A binder for this site has to grip the face of a β-sheet where greasy side chains lie among acidic ones. It must cover the nonpolar surface without leaving carboxylates or exposed backbone groups short of hydrogen-bond partners. The target is a DUF6916 domain-containing protein from Alphaproteobacteria, and the binder is a nanobody. All structures and effects described here come from computation, not from experiment.

Target sequence: MAEMSEIDRLTSEHFEARRNGPVTLEAGGETMALTIAEINAMGTSSREGGAFSVVFRGPREPVVEQAIHRLTFGADERADIFLVPLGPDGDGMLYEAVFT

Starting nanobody: QVQLVESGGGMVQPGGSLRLSCAASGFTFSNFHMSWVRRAPGKGPEWVSYIFPDGSNTLYADSVKGRFTISRDNAKNTLYLQMNSLKPEDTALYYCARGASLKRRMGYWGQGTQVTVSS

Here is the predicted structure of the unmutated complex.
Amino acid sequence: MAEMSEIDRLTSEHFEARRNGPVTLEAGGETMALTIAEINAMGTSSREGGAFSVVFRGPREPVVEQAIHRLTFGADERADIFLVPLGPDGDGMLYEAVFT
Amino acid sequence: QVQLVESGGGMVQPGGSLRLSCAASGFTFSNFHMSWVRRAPGKGPEWVSYIFPDGSNTLYADSVKGRFTISRDNAKNTLYLQMNSLKPEDTALYYCARGASLKRRMGYWGQGTQVTVSS
């Protein structure tokens, strides 16, 4: 059984620790490989450790919609994360998650 | 295609106020988190403020909290930054940006508007 991470306890350090590991997104019965492109501090908030954003990069196509998606980090660590497609860059399609 | 055009910058004395505007076009503005990012002389980009697509939530860097107010008018596709109690250290080029990324990418940031706070 995959382990679900408690989303309101995630910190930027959680994502930094996983920057070089595999990340997959589940979309409509398919999986899609992602990488972590950016982790940005965003100042103080009620979130422990402060607010931050993570930018993920996936393939140019297909583009997944703005929604909550289940991401798997490494073998079986799962989190349900709200992703907003930002647009392409030279290396693929960018998606942003904001943790407040 | 995607355009973000900042305006409202200028020179102001310490303690003064300015209101920045950002006209957005070429995308569905109301679907995006929006930010103000600034770049002071000789420094890297610094995130200033962030607003949710519907305007329901806002975030501020500690250095501007209580002095700056971000807002948006989704009917006019416009993002705003009201800057009060300005200080010399607020001197920077201010960019309107889609999302919270500090990497400038074509179509994600505007050209910037200069704010100079000086006696």

Numbering is sequential along each chain, with no antibody scheme. Residues belong to the nanobody unless marked as the target's. Each mutant is built on, and compared with, the best design so far, called the template.

## Mutant 1: positions 31, 99 and 102

This mutant has threonine in place of Asn31 in CDR1, plus arginine in place of Gly99 and asparagine in place of Leu102 in CDR3. Asn31 grazes target Gln66 and Val84, Gly99 grazes target Leu86 and Glu96, and Leu102 rests on target Asn40.

Taken together, the replacements are predicted to disfavor binding strongly. No reliable bound structure emerges, though arginine may simply need more room than the glycine site offers.

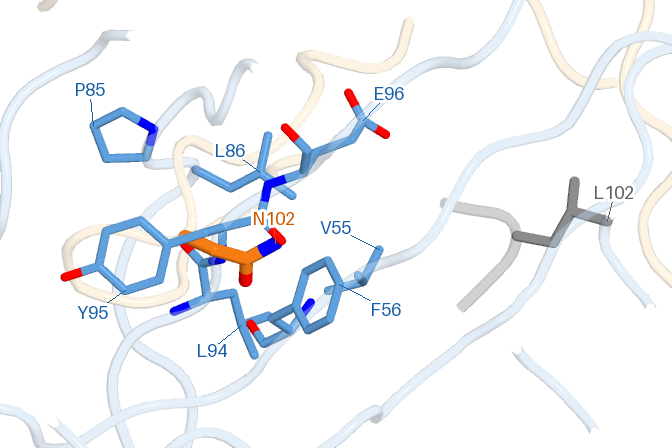
Asparagine (orange) in place of Leu102 (gray), laid onto the template's pose, with target residues including Val55, Leu86 and Glu96 in blue. The close-ups each come from a single predicted structure, whose polar contacts are dashed; the text goes by what most predictions agree on, which may be fewer bonds.

## Mutant 2: positions 33, 102 and 103

Here we have asparagine in place of His33, tyrosine in place of Leu102 and leucine in place of Lys103. His33, in CDR1, only brushes target Val84 and Glu96, while the CDR3 pair lies against target Asn40 and Glu38.

Carrying these, the nanobody is expected to be a weaker binder than the template. Its placement is uncertain, but removing a positive charge beside a glutamate could contribute.

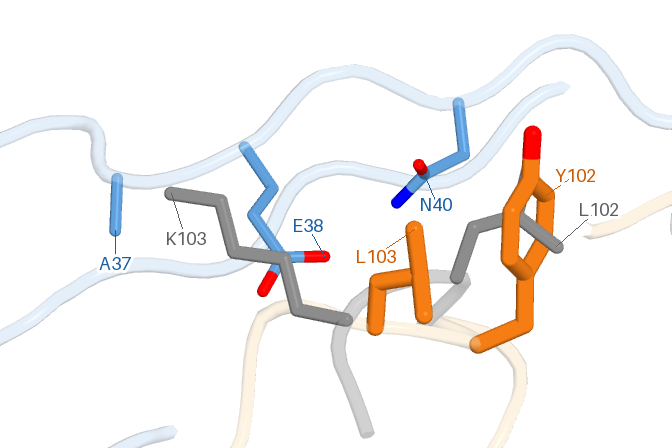
Tyrosine and leucine in place of Leu102 and Lys103, overlaid on the template's pose by target Glu38 and Asn40.

## Mutant 3: positions 32, 52 and 108

The replacements are tyrosine in place of Phe32 (CDR1), leucine in place of Phe52 (CDR2) and arginine in place of Tyr108 (CDR3). The phenylalanines touch target Val84 and Thr100, respectively. Tyr108 lies along the target's Leu86 to Pro88 stretch, hydrogen bonding to its backbone.

This sequence is predicted to bind far more loosely. The new contacts cannot be trusted, so disturbed aromatic packing is only a guess.

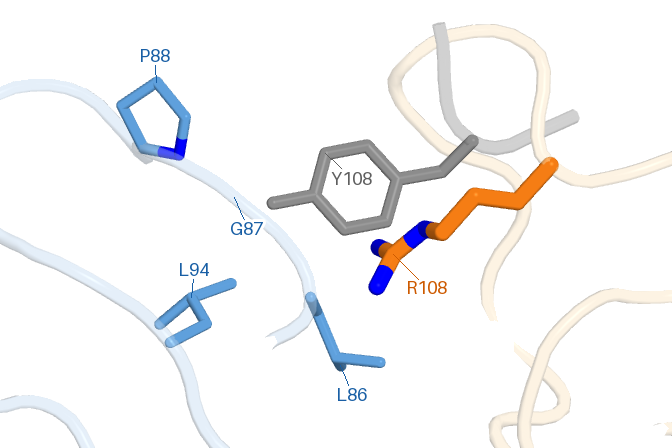
Arginine in place of Tyr108, with target Leu86, Gly87, Pro88 and Leu94.

## Mutant 4: positions 50, 101 and 108

Next come histidine in place of Tyr50, glycine in place of Ser101 and histidine in place of Tyr108. Tyr50, in CDR2, covers target Met42 and Val98, Ser101 hydrogen bonds to target Glu38, and Tyr108 holds the backbone around target Gly87.

The combination greatly weakens predicted binding and yields no dependable pose. Histidine is smaller and more polar than tyrosine, so it may cover these surfaces poorly, while glycine could loosen CDR3.

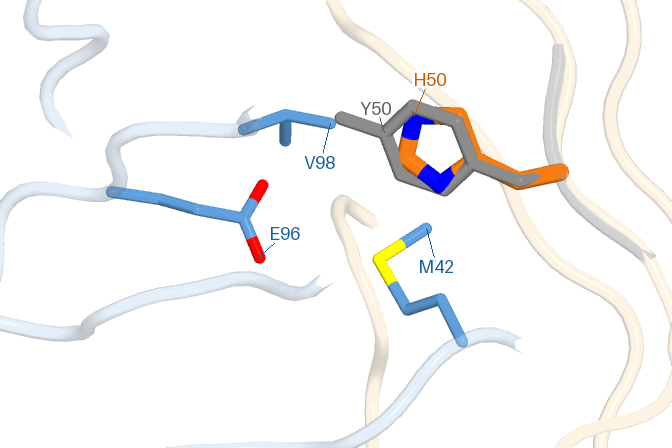
Histidine in place of Tyr50, overlaid on the template's pose by target Met42, Glu96 and Val98.

## Mutant 5: positions 33, 50 and 105

This one puts leucine in place of His33, phenylalanine in place of Tyr50 and phenylalanine in place of Arg105. His33 is marginal to the interface, and Tyr50 sits on target Met42 and Val98. Arg105, in CDR3, forms salt bridges with target Glu38 and Asp89 and leans on target Leu94, though it also approaches the like-charged target Arg57.

The replacements are expected to leave a much weaker binder. The geometry is unresolved, but the missing salt bridges are a plausible cost.

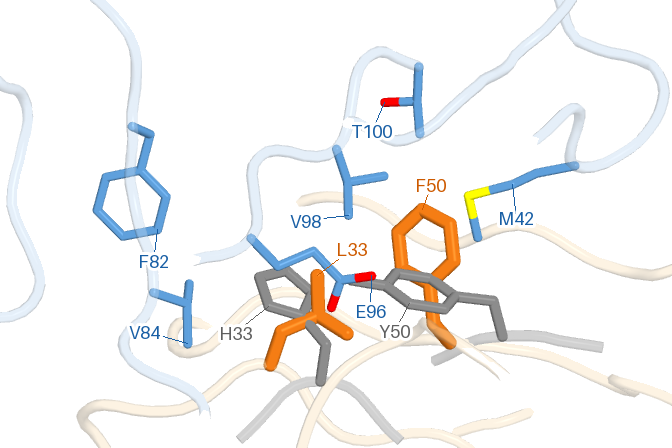
Phenylalanine and leucine in place of Tyr50 and His33, with target Met42, Val84, Glu96 and Val98.

## Mutant 6: positions 31, 50 and 100

Now there is tyrosine in place of Asn31, valine in place of Tyr50 and tyrosine in place of Ala100. Asn31 scarcely reaches the target. Tyr50 and CDR3's Ala100 both touch target Met42, and the Ala100 backbone hydrogen bonds to target Glu96.

As a set, these are computed to disfavor binding heavily. Without a credible pose, one can only suggest that swapping large and small side chains spoils the fit around the methionine.

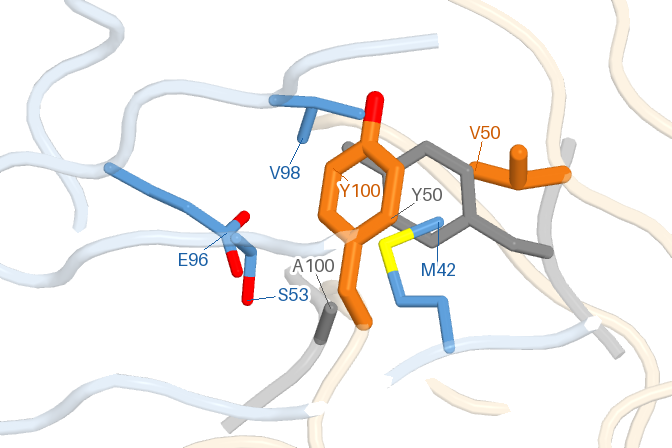
Tyrosine and valine in place of Ala100 and Tyr50, with target Met42, Ser53, Glu96 and Val98.

## Mutant 7: positions 98, 101 and 102

CDR3 receives threonine in place of Arg98, threonine in place of Ser101 and isoleucine in place of Leu102. Arg98 hydrogen bonds to the backbone of target Leu86, Ser101 bonds to target Glu38, and Leu102 contacts target Asn40.

With these, the nanobody is predicted to be a weaker binder than the template. Its contacts are unclear. All the new residues are β-branched, which might restrict the loop's shape.

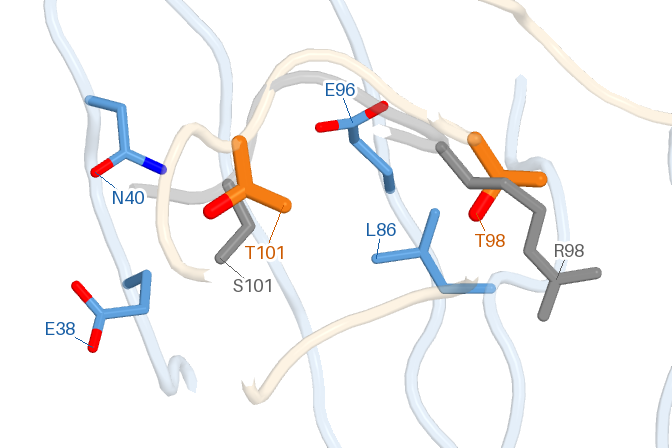
Threonines in place of Ser101 and Arg98, with target Glu38, Asn40, Leu86 and Glu96.

## Mutant 8: positions 100, 101 and 108

Leucine goes in place of each of Ala100, Ser101 and Tyr108. Ala100 touches target Met42 and Glu96, Ser101 bonds to target Glu38, and Tyr108 bonds to the backbone around target Gly87.

The resulting sequence is predicted to bind more tightly and becomes the template. Leu100 keeps alanine's contacts and adds packing and a backbone hydrogen bond with target Asn40. Leu101 gives up the polar bond and settles on target Val55 and Leu86, while Leu108 retains only contact with target Gly87. Elsewhere, Tyr50 meets target Glu96, Leu59 reaches target Met42, and framework Asp62 bonds to the backbone of target Thr44. Burying more nonpolar surface likely outweighs the lost hydrogen bonds, though no single leucine can take the credit.

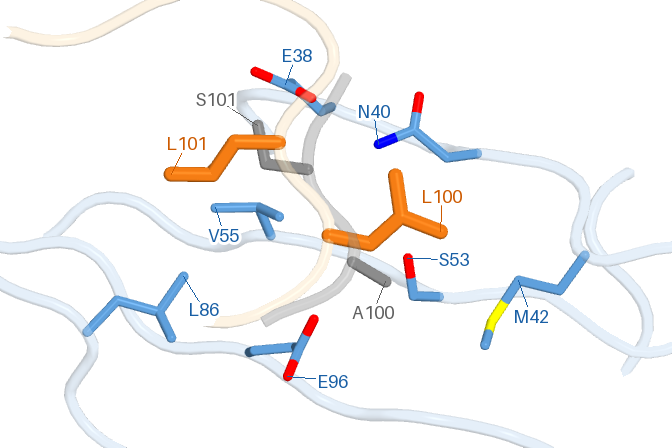
Leucines in place of Ala100 and Ser101, with target Asn40, Met42, Val55 and Leu86.

## Mutant 9: position 59

The only replacement is tyrosine in place of Leu59, a CDR2 residue resting against target Met42 and Thr100.

It sharply weakens predicted binding. No trustworthy complex shows why, although the larger ring may be hard to accommodate in this particular template.

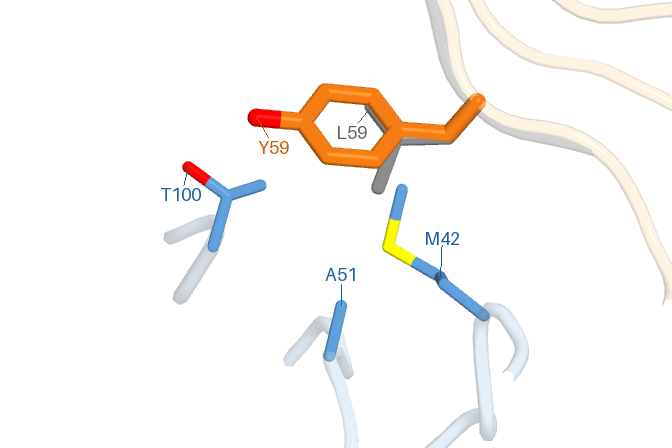
Tyrosine in place of Leu59, overlaid on the template's pose by target Met42, Ala51 and Thr100.

## Mutant 10: positions 59, 98 and 106

Tyrosine in place of Leu59 now comes with phenylalanine in place of Arg98 and proline in place of Met106. Leu59 touches target Met42 and Thr100, Arg98 bonds to the backbone of target Leu86, and Met106 in CDR3 has no lasting target contact.

These leave the nanobody a stronger predicted binder, and all are carried forward. Tyr59 keeps leucine's partners, Phe98 just brushes target Leu86, and Pro106 makes no consistent contact. Meanwhile, Phe32 gains packing on target Leu86, and Leu100 on target Ser53. Since tyrosine alone is unfavorable, one or both CDR3 replacements presumably compensate, perhaps by adjusting how the loop sits.

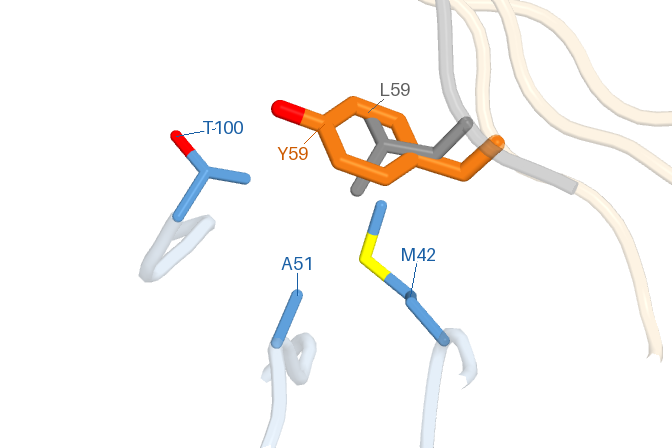
Tyrosine in place of Leu59, with target Met42, Ala51 and Thr100.

## Mutant 11: position 59

This mutant has valine in place of Tyr59, whose ring spans target Met42 and Thr100.

Taken on its own, the replacement is predicted to disfavor binding. Val59 still touches target Met42 but loses target Thr100, and Leu100 comes away from target Ser53. Valine is probably too short to bridge the patch.

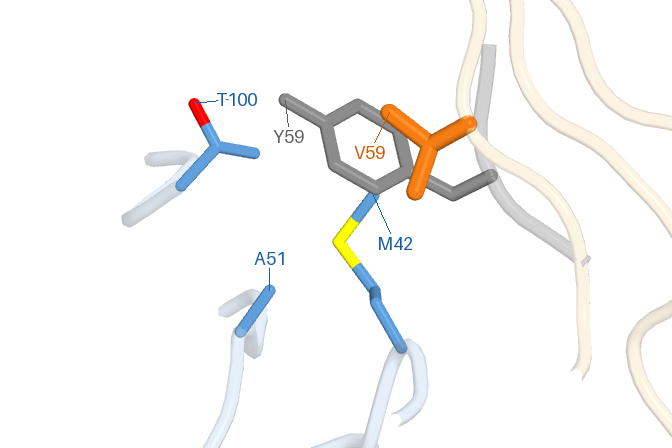
Valine in place of Tyr59, with target Met42, Ala51 and Thr100.

## Mutant 12: positions 101, 102 and 108

CDR3 takes tyrosine in place of Leu101, threonine in place of Leu102 and isoleucine in place of Leu108. Leu101 covers target Val55 and Leu86, and Leu108 touches target Gly87. Leu102 lies on target Asn40 and makes a backbone hydrogen bond with target Glu38.

Carrying these, the nanobody is expected to be a far weaker binder than the template. It cannot be placed reliably, but tyrosine might overfill the nonpolar spot that leucine occupies.

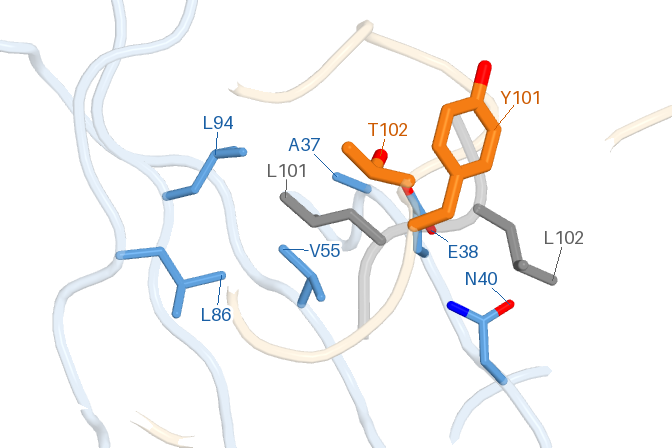
Tyrosine and threonine in place of Leu101 and Leu102, overlaid on the template's pose by target Asn40, Val55 and Leu86.

## Mutant 13: position 53

Here serine goes in place of Pro53, a CDR2 residue without persistent target contact.

The serine-containing sequence is computed to bind more tightly and becomes the template. Ser53 has no regular partner on the target either, so contacts do not explain the gain. Releasing proline's backbone constraint may help neighboring Tyr50 and Phe52 settle.

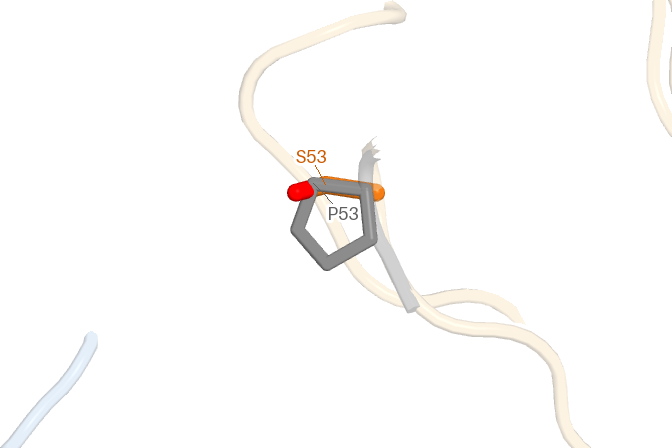
Serine in place of Pro53, with no target residue close enough to draw.

## Mutant 14: positions 50, 98 and 105

The replacements are arginine in place of Tyr50, asparagine in place of Phe98 and proline in place of Arg105. Tyr50 covers target Met42 and Val98 and now hydrogen bonds to target Glu96. Phe98 skims target Leu86, and Arg105 pairs with target Glu38 and Asp89.

Together they greatly weaken modelled binding, leaving no convincing pose. Proline cannot form the salt bridges, and a charge at position 50 may suit its nonpolar neighbors badly.

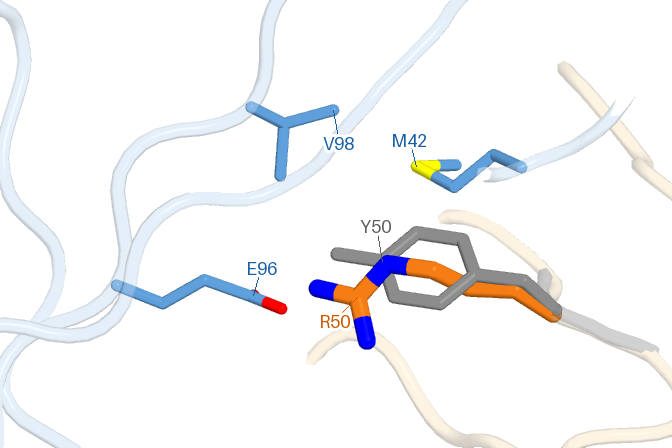
Arginine in place of Tyr50, overlaid on the template's pose by target Met42, Glu96 and Val98.

## Mutant 15: positions 59, 100 and 101

Starting residues return, with leucine in place of Tyr59, alanine in place of Leu100 and serine in place of Leu101. In this template, Tyr59 contacts target Met42, Ala51 and Thr100; Leu100 contacts target Asn40, Met42 and Ser53; and Leu101 contacts target Val55, Leu86 and Leu94.

The reversions leave a much weaker predicted binder. Leu59 keeps tyrosine's partners. Ala100 retains the backbone hydrogen bonds but packs only against target Met42, and Ser101 trades the hydrophobic cluster for a bond to target Glu38. Phe32, Lys103 and Leu108 also lose contacts. Reduced burial at positions 100 and 101 is the likeliest cause.

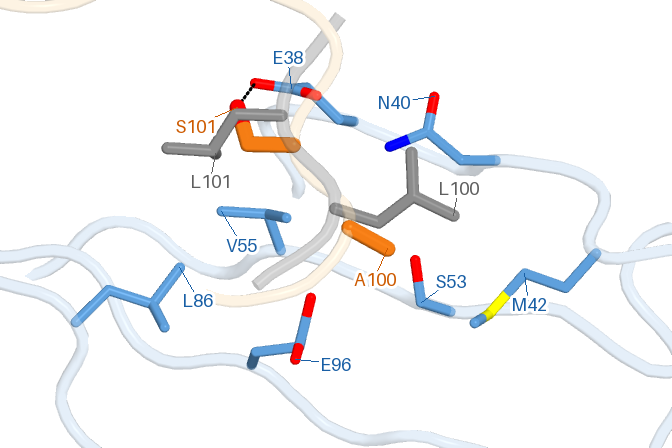
Alanine and serine in place of Leu100 and Leu101, with target Glu38, Met42, Val55 and Leu86.

## Mutant 16: positions 32, 102 and 103

This one has tyrosine in place of Phe32, phenylalanine in place of Leu102 and histidine in place of Lys103. Phe32 rests on target Leu86. Leu102 and Lys103 lie against target Asn40 and Glu38, and both make backbone hydrogen bonds to that glutamate.

Taken together, these are predicted to be strongly unfavorable for binding. The pose is uncertain, but a hydroxyl may be unwelcome beside the target's leucine, or the new CDR3 rings may disturb the backbone bonds.

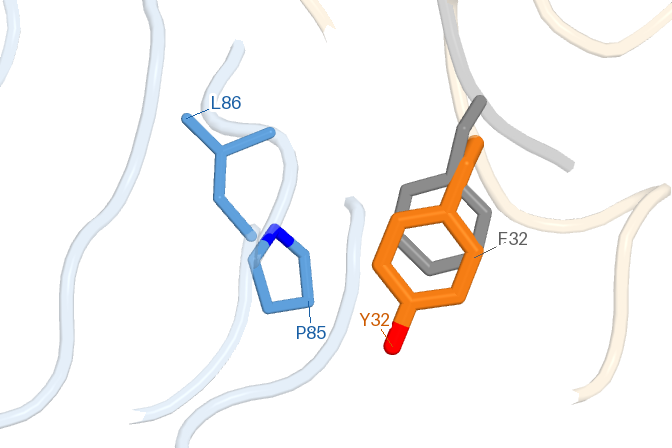
Tyrosine in place of Phe32, with target Pro85 and Leu86.

## Mutant 17: positions 59, 100 and 108

Here we have leucine in place of Tyr59, alanine in place of Leu100 and tyrosine in place of Leu108. Tyr59 and Leu100 both press on target Met42, while Leu108 meets target Gly87.

With these reversions, the nanobody is expected to be a much weaker binder than the template. No dependable structure assigns the blame, but keeping Leu101 is apparently insufficient.

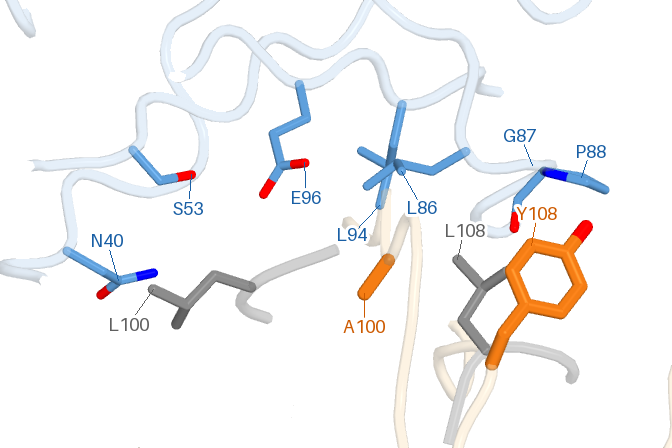
Alanine and tyrosine in place of Leu100 and Leu108, overlaid on the template's pose by target Asn40, Ser53 and Gly87.

## Mutant 18: position 59

Leucine in place of Tyr59 now comes alone, removing the ring that covers target Met42, Ala51 and Thr100.

This sequence is predicted to bind about as tightly as the template, which keeps its tyrosine. Leu59 still reaches target Met42 and Thr100, Asp62 gains a hydrogen bond to target Thr44, and Leu100 loses target Ser53. Reach therefore seems to matter more here than aromaticity, and the losses in mutants 15 and 17 probably stem from their CDR3 replacements.

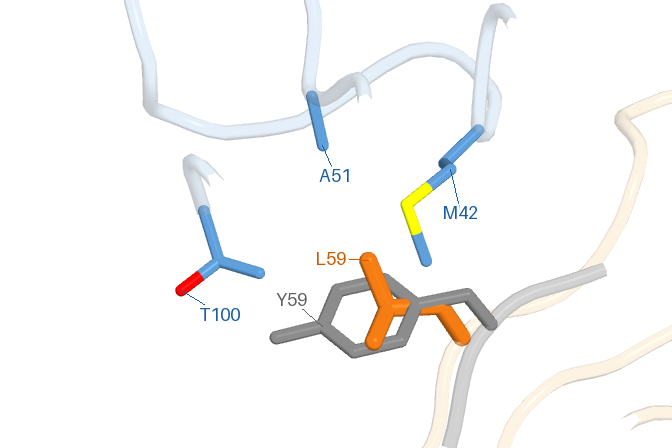
Leucine in place of Tyr59, with target Met42, Ala51 and Thr100.

## Mutant 19: positions 98, 99 and 108

CDR3 gets tryptophan in place of Phe98, histidine in place of Gly99 and glutamate in place of Leu108. Phe98 and Gly99 make glancing contact with target Leu86, and Leu108 sits on target Gly87.

The replacements severely weaken predicted binding, and the template stays. With no reliable pose, crowding at the base of the loop and repulsion from target Asp89 remain conjectures.

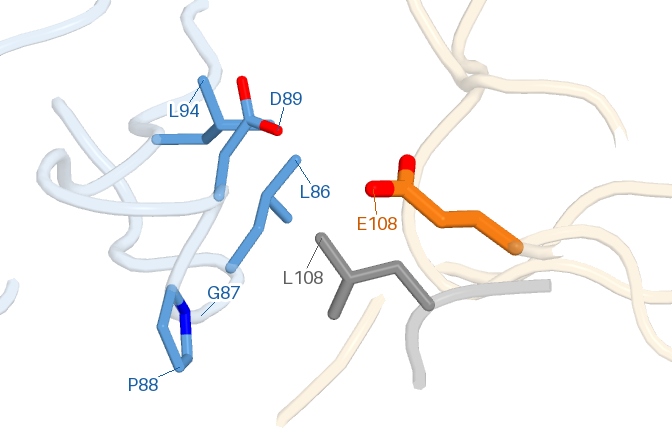
Glutamate in place of Leu108, overlaid on the template's pose by target Leu86, Gly87 and Asp89.

## What this target wants

The best design is mutant 13, predicted to bind far better than the start and with a confidently modelled interface. It carries Ser53, Tyr59, Phe98, Leu100, Leu101, Pro106 and Leu108.

Final nanobody: QVQLVESGGGMVQPGGSLRLSCAASGFTFSNFHMSWVRRAPGKGPEWVSYIFSDGSNTYYADSVKGRFTISRDNAKNTLYLQMNSLKPEDTALYYCAFGLLLKRRPGLWGQGTQVTVSS

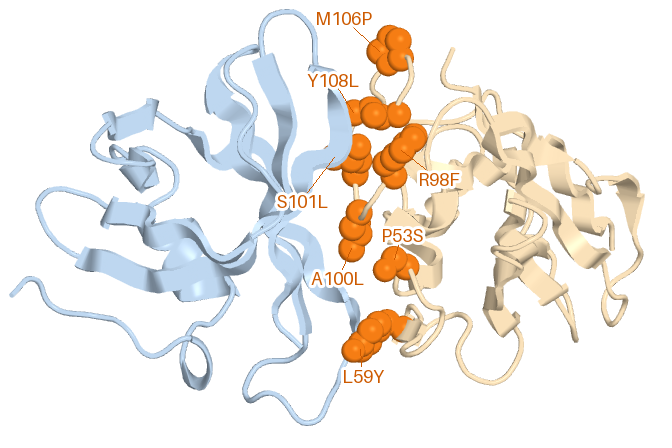
The final complex, with the target pale blue, the binder pale orange and the changed side chains as orange spheres.

The predictions favor covering two nonpolar patches. Around target Met42, that means framework Trp47, Tyr50 and a leucine at position 100. Position 59 does best with a side chain long enough to join Phe52 on target Thr100, either leucine or, in a suitable background, tyrosine. On target Val55, Leu86 and Leu94, the favored cover is leucine at position 101, with Phe32 and Leu108 nearby.

They also favor keeping partners for the target's polar groups. Arg105 pairs with target Glu38 and Asp89, Tyr50 bonds to target Glu96, and framework Lys65 bonds to target Thr44. Positions 100, 102 and 103 add backbone hydrogen bonds to target Glu38, Asn40 and Glu96.

The predictions disfavor valine at position 59 and combinations that shrink Leu100 and Leu101, replace Tyr50 or Arg105, enlarge Gly99 or put a charge at position 108, although grouped replacements leave individual blame uncertain. They also reward attention to loop residues outside the contact surface, such as serine at position 53.